# Fitting a nanobody to a flavin reductase

How can a binder bury greasy side chains on a surface crowded with charge? This site on a flavin reductase from Eubacteriales poses that problem. One helical stretch places L81, Y82 and T85 among lysines, while the aromatic W34 and Y142 share the site with charged R51, K145 and D147.

The target sequence is: MAEFKNAEEMLKNYTTHGCFVVAGERPNVMTASWGFFGEMWGKKVVVVPVRDSRFTKGIIDEKQEFTLCVPFGDKYKKELLYCGTKSGRDCDKVKDLSLKITPAKKVNTYVIDGCGAYYECKVLQVMNFSGQEISPFVKKAYGEKPDYHNFYFAEIVEEY

The starting binder, a nanobody (VHH), is: QVQLQESGGGLVQAGGSLRLSCAASRSIDNIIMNNWYRQPPGMQRELVATIIKDRFTFYADSVKGRFTISRDRARNTVYLQMNSLKPEDTGVYYCNAVRQASIFAREEDYWGQGTQVTVSS

Here is the predicted structure of the unmutated complex.
Amino acid sequence: MAEFKNAEEMLKNYTTHGCFVVAGERPNVMTASWGFFGEMWGKKVVVVPVRDSRFTKGIIDEKQEFTLCVPFGDKYKKELLYCGTKSGRDCDKVKDLSLKITPAKKVNTYVIDGCGAYYECKVLQVMNFSGQEISPFVKKAYGEKPDYHNFYFAEIVEEY
Amino acid sequence: QVQLQESGGGLVQAGGSLRLSCAASRSIDNIIMNNWYRQPPGMQRELVATIIKDRFTFYADSVKGRFTISRDRARNTVYLQMNSLKPEDTGVYYCNAVRQASIFAREEDYWGQGTQVTVSS
Repeated sequence: MAEFKNAEEMLKNYTTHGCFVVAGERPNVMTASWGFFGEMWGKKVVVVPVRDSRFTKGIIDEKQEFTLCVPFGDKYKKELLYCGTKSGRDCDKVKDLSLKITPAKKVNTYVIDGCGAYYECKVLQVMNFSGQEISPFVKKAYGEKPDYHNFYFAEIVEEY
Repeated sequence: QVQLQESGGGLVQAGGSLRLSCAASRSIDNIIMNNWYRQPPGMQRELVATIIKDRFTFYADSVKGRFTISRDRARNTVYLQMNSLKPEDTGVYYCNAVRQASIFAREEDYWGQGTQVTVSS
């Protein structure tokens, strides 16, 4: 059975302020407030939902790598709000927030210093609702003019 | 159709102040943030200030300490107070409101037409 460091705190973040998703060379940063983690295909896997409209989607689709940076408690609450609200298409969030970044160990992007846990991830599979019959519950949750999520199933290749 | 209209621009000497207003023609529900952008002569438009959910403000480094963004919900108006103006603050200032009907809905942008600010040395 795969062991996840800081699993309890990671789940707290999904229900409070979210986590940073970092991708690409600049890098780009967004906030994810949903996620799953577990074992799948004999690997430690995280599933990160990314809305179709997010600038980050295109970057991850191209690079197939990202980091998940988990602040603990109220650390980075304001920054997570910013990264979850502003698009990297329109601004450089690392510069805007004066975030300190360090090169990741196993993937070609960065981590955001000062978080409590880090997951470096390589994409295994992307799933979405395209071509699927969507249940009444999900249709209601997204409402009109939906911005459906893409679900990135990614192997955790480094954790600290 | 909701329209945003900027006002308060004009010619001012360096060191002076201006207050820009961005009024909506009617109330817009579910605004998640308001922004001010500027486009200096011959340059790309750049973000100046952001206010998210009336609580959290963010500023470009070039204007921190000099500019203040605020929102008056009762008047459907967003302000940009600009103090200690410099010639490099010259440009067309645009307001922007971003609406999201729910957390899973696509975002919708509303833009003003822009107002000229000219800071003479």

Every structure here is computed, and every gain, loss or tie is an estimate rather than a measurement. Residues are numbered sequentially along each chain, without an antibody numbering scheme. All mutations are in the binder, and each design is built on and compared with the incumbent, the best so far.

## F58M

Is F58M, in CDR2, favourable or unfavourable for binding?

Result: Favourable, by prediction, and this design becomes the incumbent.

Methionine packs against target K78, Y82 and L97, as phenylalanine did. The differences lie nearby: binder M33 and Y37 engage target Y82, and binder I32 reaches target T85. In exchange, binder M33 and N35 release target K86, and binder I52 leaves target Y82. A flexible chain may let the neighbours settle better than a rigid ring does.

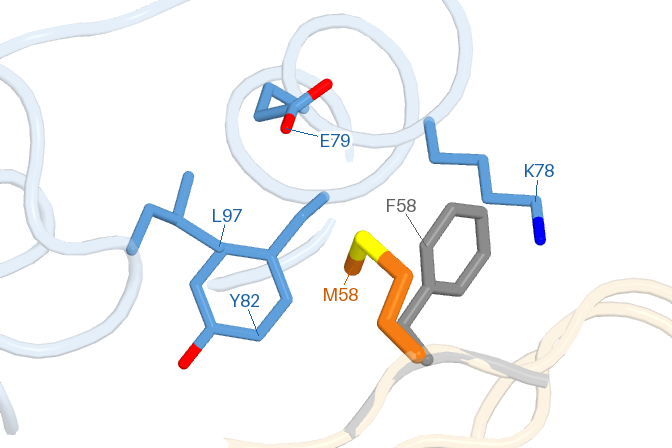
F58M beside target K78, E79, Y82 and L97, with the old binder laid onto the new pose, the old side chain gray, the new one orange and target residues blue. Here and below, any dashes link polar atoms that lie close in one sampled model; the text counts only contacts that most of the models share.

## F104V

Does F104V, in CDR3, make a better, worse or equivalent binder?

Result: A worse binder in the model.

Phenylalanine nestles among target W34, A141, Y142 and H149. Valine keeps the backbone hydrogen bond to target D147 but no longer reaches A141 or H149, so it is probably too small for this pocket.

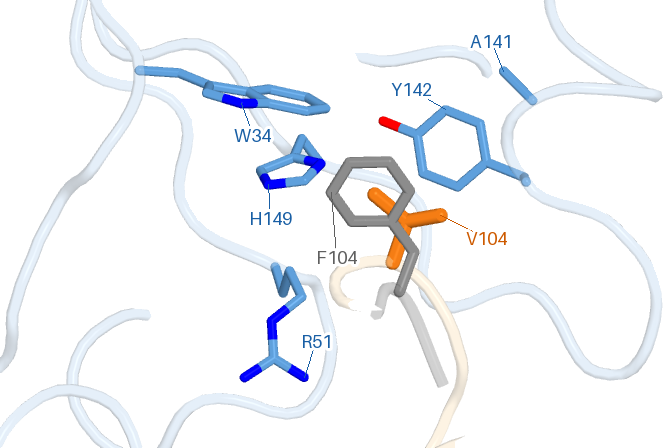
F104V with target W34, R51, A141, Y142 and H149.

## I32L+M33L+A105S

Does I32L+M33L+A105S hurt binding?

Result: No, it is predicted to be essentially neutral, and the incumbent stays.

In CDR1, L32 still rests on target T85, while L33 keeps target Y82 and T85 and adds K86. In CDR3, S105 preserves alanine's backbone hydrogen bond to target R51. These conservative swaps appear tolerable as a group.

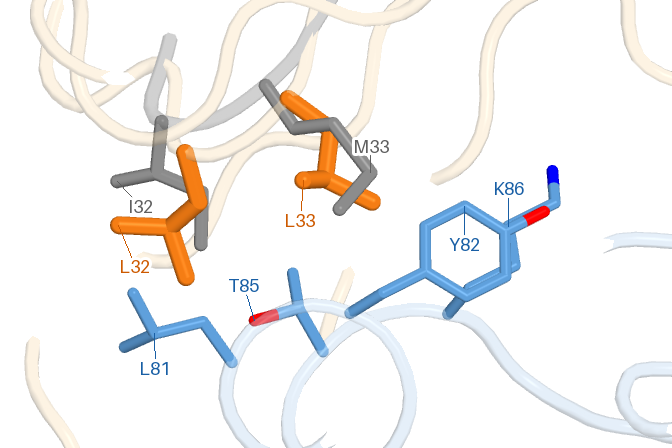
M33L and I32L with target L81, Y82, T85 and K86.

## F56M

Would F56M, in CDR2, count as affinity maturation?

Result: No, predicted affinity stays flat.

Phenylalanine only grazes target K77 and L81, whereas methionine lies against both and against K78. The extra packing brings no evident benefit, perhaps because ordering a flexible chain has its own cost.

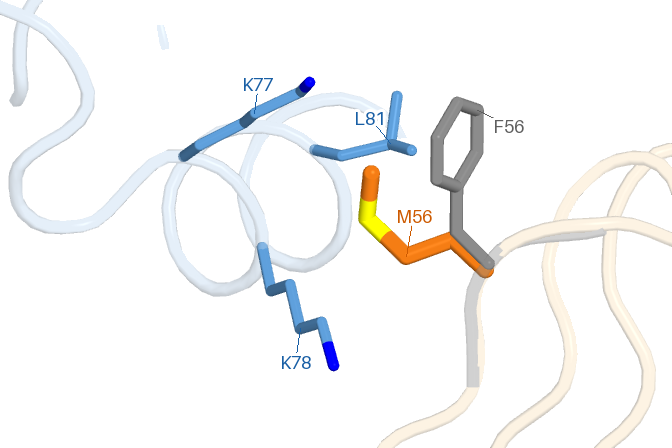
F56M with target K77, K78 and L81.

## T57D+Q100G+R106T

Is T57D+Q100G+R106T favourable or unfavourable?

Result: Strongly unfavourable, according to the prediction.

In the incumbent, CDR2's T57 makes a backbone hydrogen bond to target K78, while in CDR3, Q100 brushes target R51 and R106 leans on target S53. The variant cannot be placed reliably on the target, so there are no new contacts to read and no single mutation to blame.

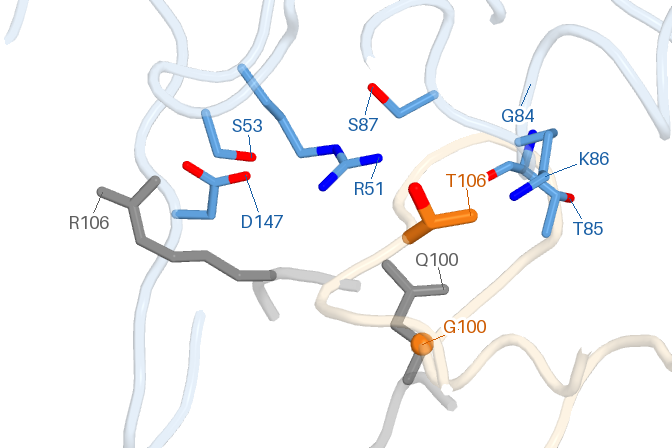
R106T and Q100G, with the variant laid onto the earlier design's pose, near target R51, S53, T85, K86 and D147.

## A105G

Is the binder better, worse or equivalent with A105G?

Result: Worse, as computed.

The backbone hydrogen bond to target R51 survives, and some packing is even gained elsewhere, so the contacts do not explain the decline. Glycine may simply leave CDR3 too floppy.

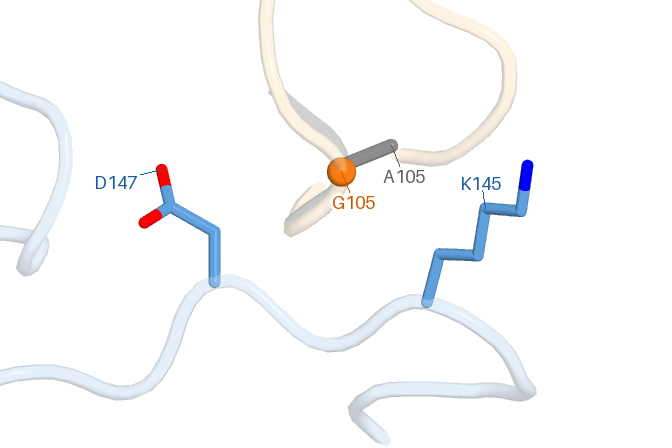
A105G with target K145 and D147.

## M58Y

Does M58Y harm binding to the target?

Result: Yes, predicted binding suffers.

Tyrosine keeps methionine's packing partners and adds a hydrogen bond to the backbone of target K78. Yet binder M33 and Y37 lose their hold on target Y82, and binder N35 returns to target K86, much as with the original phenylalanine. Both rings seem to impose a poorer arrangement, which an added hydrogen bond does not offset.

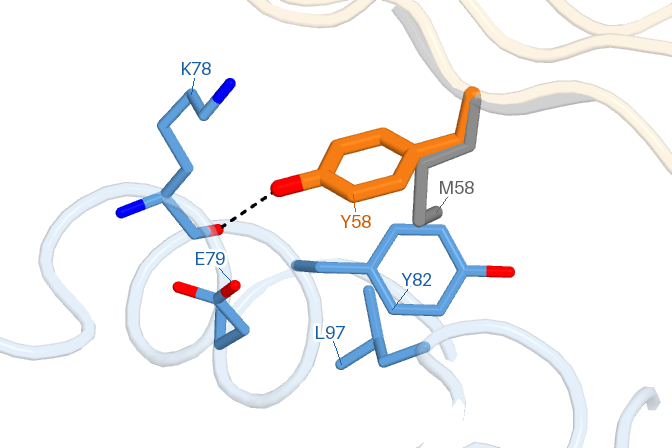
M58Y with target K78, E79, Y82 and L97, the old binder laid onto the new pose.

## M33Q+N96W+R106Q

Would M33Q+N96W+R106Q mature affinity?

Result: No, it sharply erodes predicted affinity.

Q33 trades packing on target Y82 and T85 for a hydrogen bond to T85. In CDR3, W96 presses on target K86, which asparagine hardly reached, and Q106 leaves target S53 for D147 and the backbone of K145. Binder I32 loses target T85, and binder Y37 loses target Y82 and K86. That disruption may matter, but the mutations cannot be judged separately.

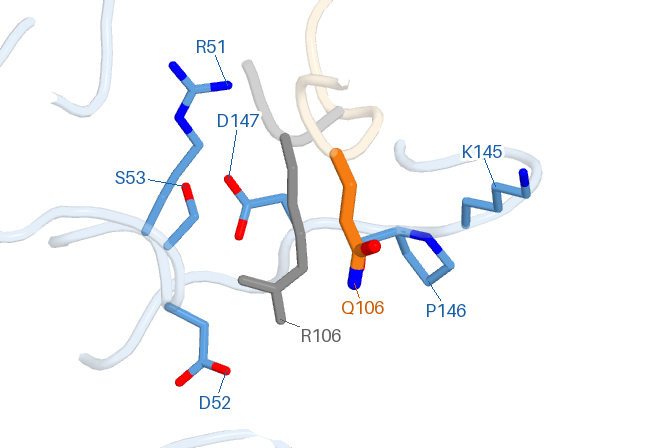
R106Q with target R51, D52, S53, K145, P146 and D147.

## N96S

Is N96S favourable or unfavourable?

Result: Neither; it looks neutral in the model.

Serine turns a glancing contact with target K86 into a hydrogen bond. Such bonds often gain little because water is an equally good partner. Binder E107 also comes near the like-charged target D147, which may offset any benefit.

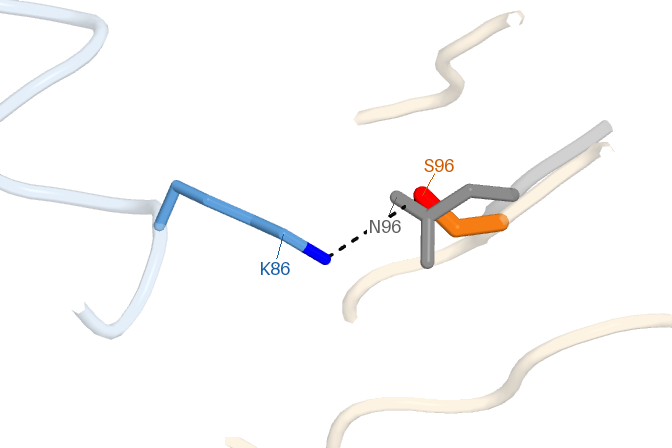
N96S with target K86.

## M33N

Does M33N give a better, worse or equivalent binder?

Result: A worse one, by prediction.

Asparagine hydrogen-bonds to the backbone of target T85 but gives up methionine's packing on T85 and Y82. The pose shifts, and binder I32 and Y37 lose the same contacts as in the design containing Q33. Since the leucine-containing design held level, position 33 appears to prefer a hydrophobic side chain.

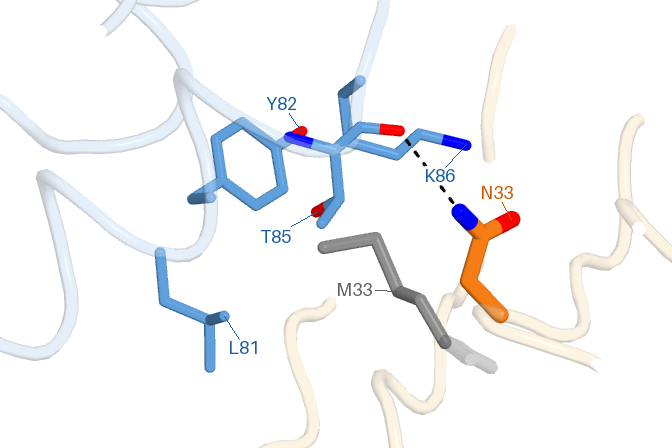
M33N with target L81, Y82, T85 and K86.

## I52M

Does I52M, in CDR2, hurt binding?

Result: No, it is predicted to help, and this design becomes the incumbent.

Isoleucine packs only on target L81, while methionine spans K78, L81 and Y82. Binder T50, K53 and M33 also gain packing on target Y82, L81 and K86, respectively. The longer, unbranched chain probably follows the helix surface more closely.

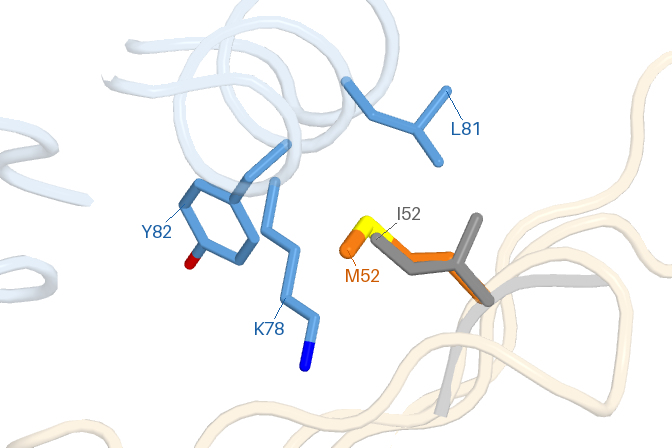
I52M with target K78, L81 and Y82.

## A101E+I103P+A105S

Is A101E+I103P+A105S, all in CDR3, an affinity-maturing change?

Result: Yes, predicted affinity improves, and the new incumbent carries all three mutations.

A101 had no lasting partner, but glutamate forms a salt bridge with target K145. Position 103 makes no persistent contact before or after, though proline might stiffen the loop. S105 retains the backbone hydrogen bond to target R51. The salt bridge is a tempting explanation, but no design isolates it.

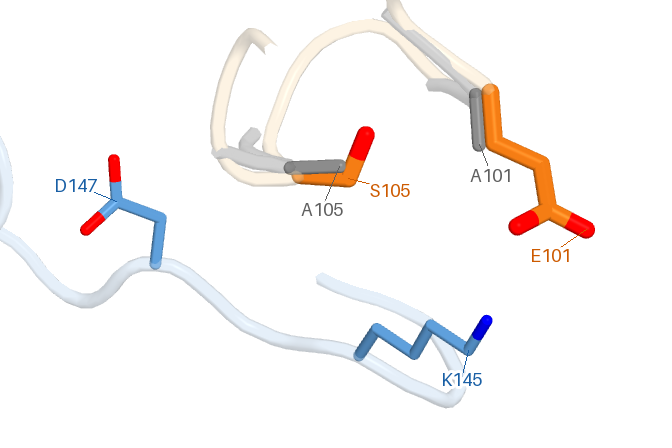
A105S and A101E with target K145 and D147.

## T57I

Is T57I favourable or unfavourable?

Result: Neither; the prediction is about the same, so threonine stays.

Both residues hydrogen-bond to target K78 through the backbone, which is probably why exchanging these similarly branched side chains matters little.

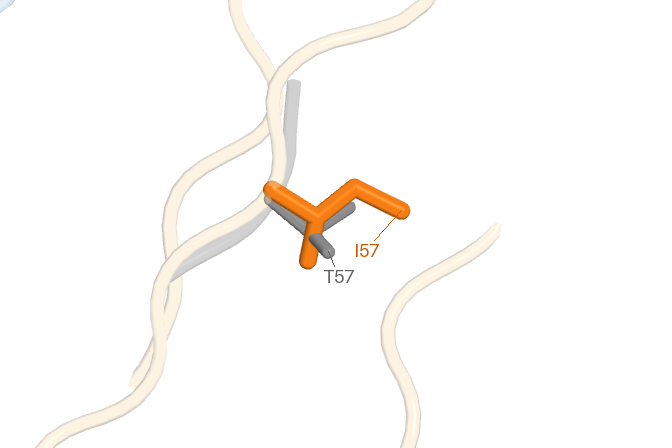
T57I, with no target residue close enough to be drawn.

## I32L+F56Y+E107G

Does I32L+F56Y+E107G make the binder better, worse or equivalent?

Result: Worse, in the model.

L32 keeps target T85, and Y56 adds target K77 to its packing on L81. In CDR3, however, glycine removes E107's salt bridges with target R51 and R54. That loss is the likeliest cause, although E107G is not tested alone.

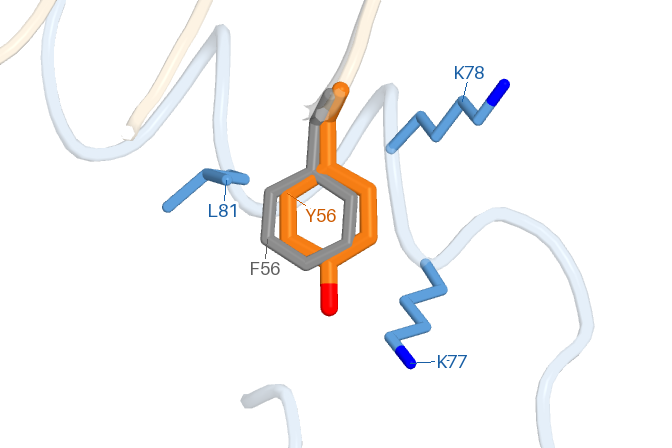
F56Y with target K77, K78 and L81.

## M58R

Does M58R hurt binding?

Result: Yes, predicted binding suffers badly.

The incumbent's methionine sits among target K78, E79, Y82 and L97. With arginine, no trustworthy pose emerges. Burying a positive charge beside a lysine and hydrophobic residues is plausibly too costly, even with a glutamate nearby.

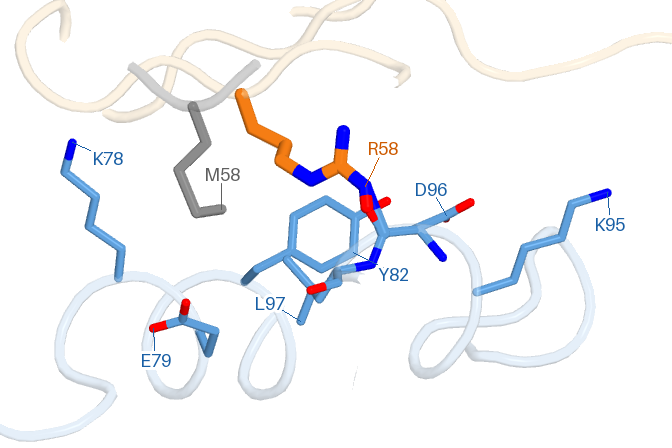
M58R with target K78, E79, Y82, K95, D96 and L97.

## R55K

Would R55K, in CDR2, mature affinity?

Result: No, predicted affinity falls steeply.

Neither side chain holds a steady contact with the target. Elsewhere, binder T50, M52 and K53 lose packing on target Y82, K78 and L81, respectively, and binder E101 approaches the like-charged target E144. Arginine may support the shape of CDR2, but the contacts do not account well for so large a drop.

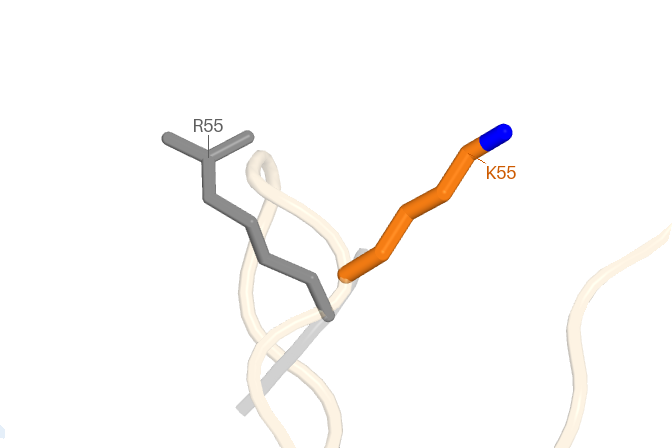
R55K, with no target residue near enough to be drawn.

## What this target wants

The best design carries I52M+F58M+A101E+I103P+A105S. It is predicted to bind far better than the starting nanobody, with a confidently modelled interface.

Its sequence is: QVQLQESGGGLVQAGGSLRLSCAASRSIDNIIMNNWYRQPPGMQRELVATIMKDRFTMYADSVKGRFTISRDRARNTVYLQMNSLKPEDTGVYYCNAVRQESPFSREEDYWGQGTQVTVSS

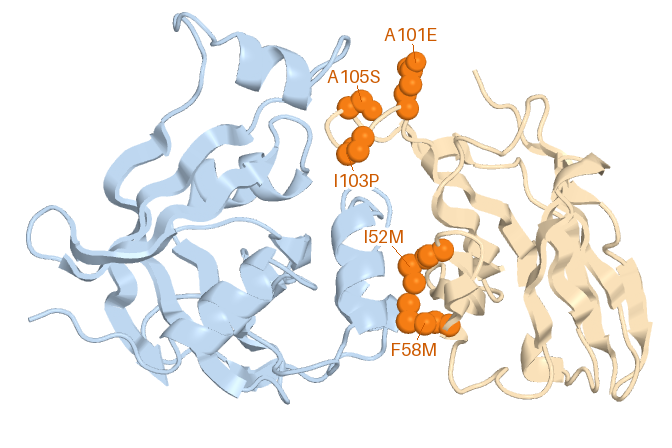
The final complex, with the target pale blue, the binder pale orange and the side chains that differ from the start as orange spheres.

Around target K78, L81, Y82 and T85, the predictions favour flexible hydrophobic side chains: methionine at binder positions 52 and 58, and methionine or possibly leucine at 33. The binder's framework residue Y37 completes this patch by hydrogen-bonding to target Y82.

In CDR3, they favour the large ring of F104 against target W34, A141, Y142 and H149. They also appear to favour glutamates at 101 and 107, facing target K145 and the R51 and R54 pair, though that evidence comes from combined mutations. Binder positions 56, 57 and 96 allow some variation.

The predictions argue against a ring or arginine at binder position 58, a polar amide at 33, valine at 104, glycine at 105 and lysine in place of R55. On this surface, an extra hydrogen bond is not enough by itself, and designs tend to fare best when the packing around target Y82 is preserved.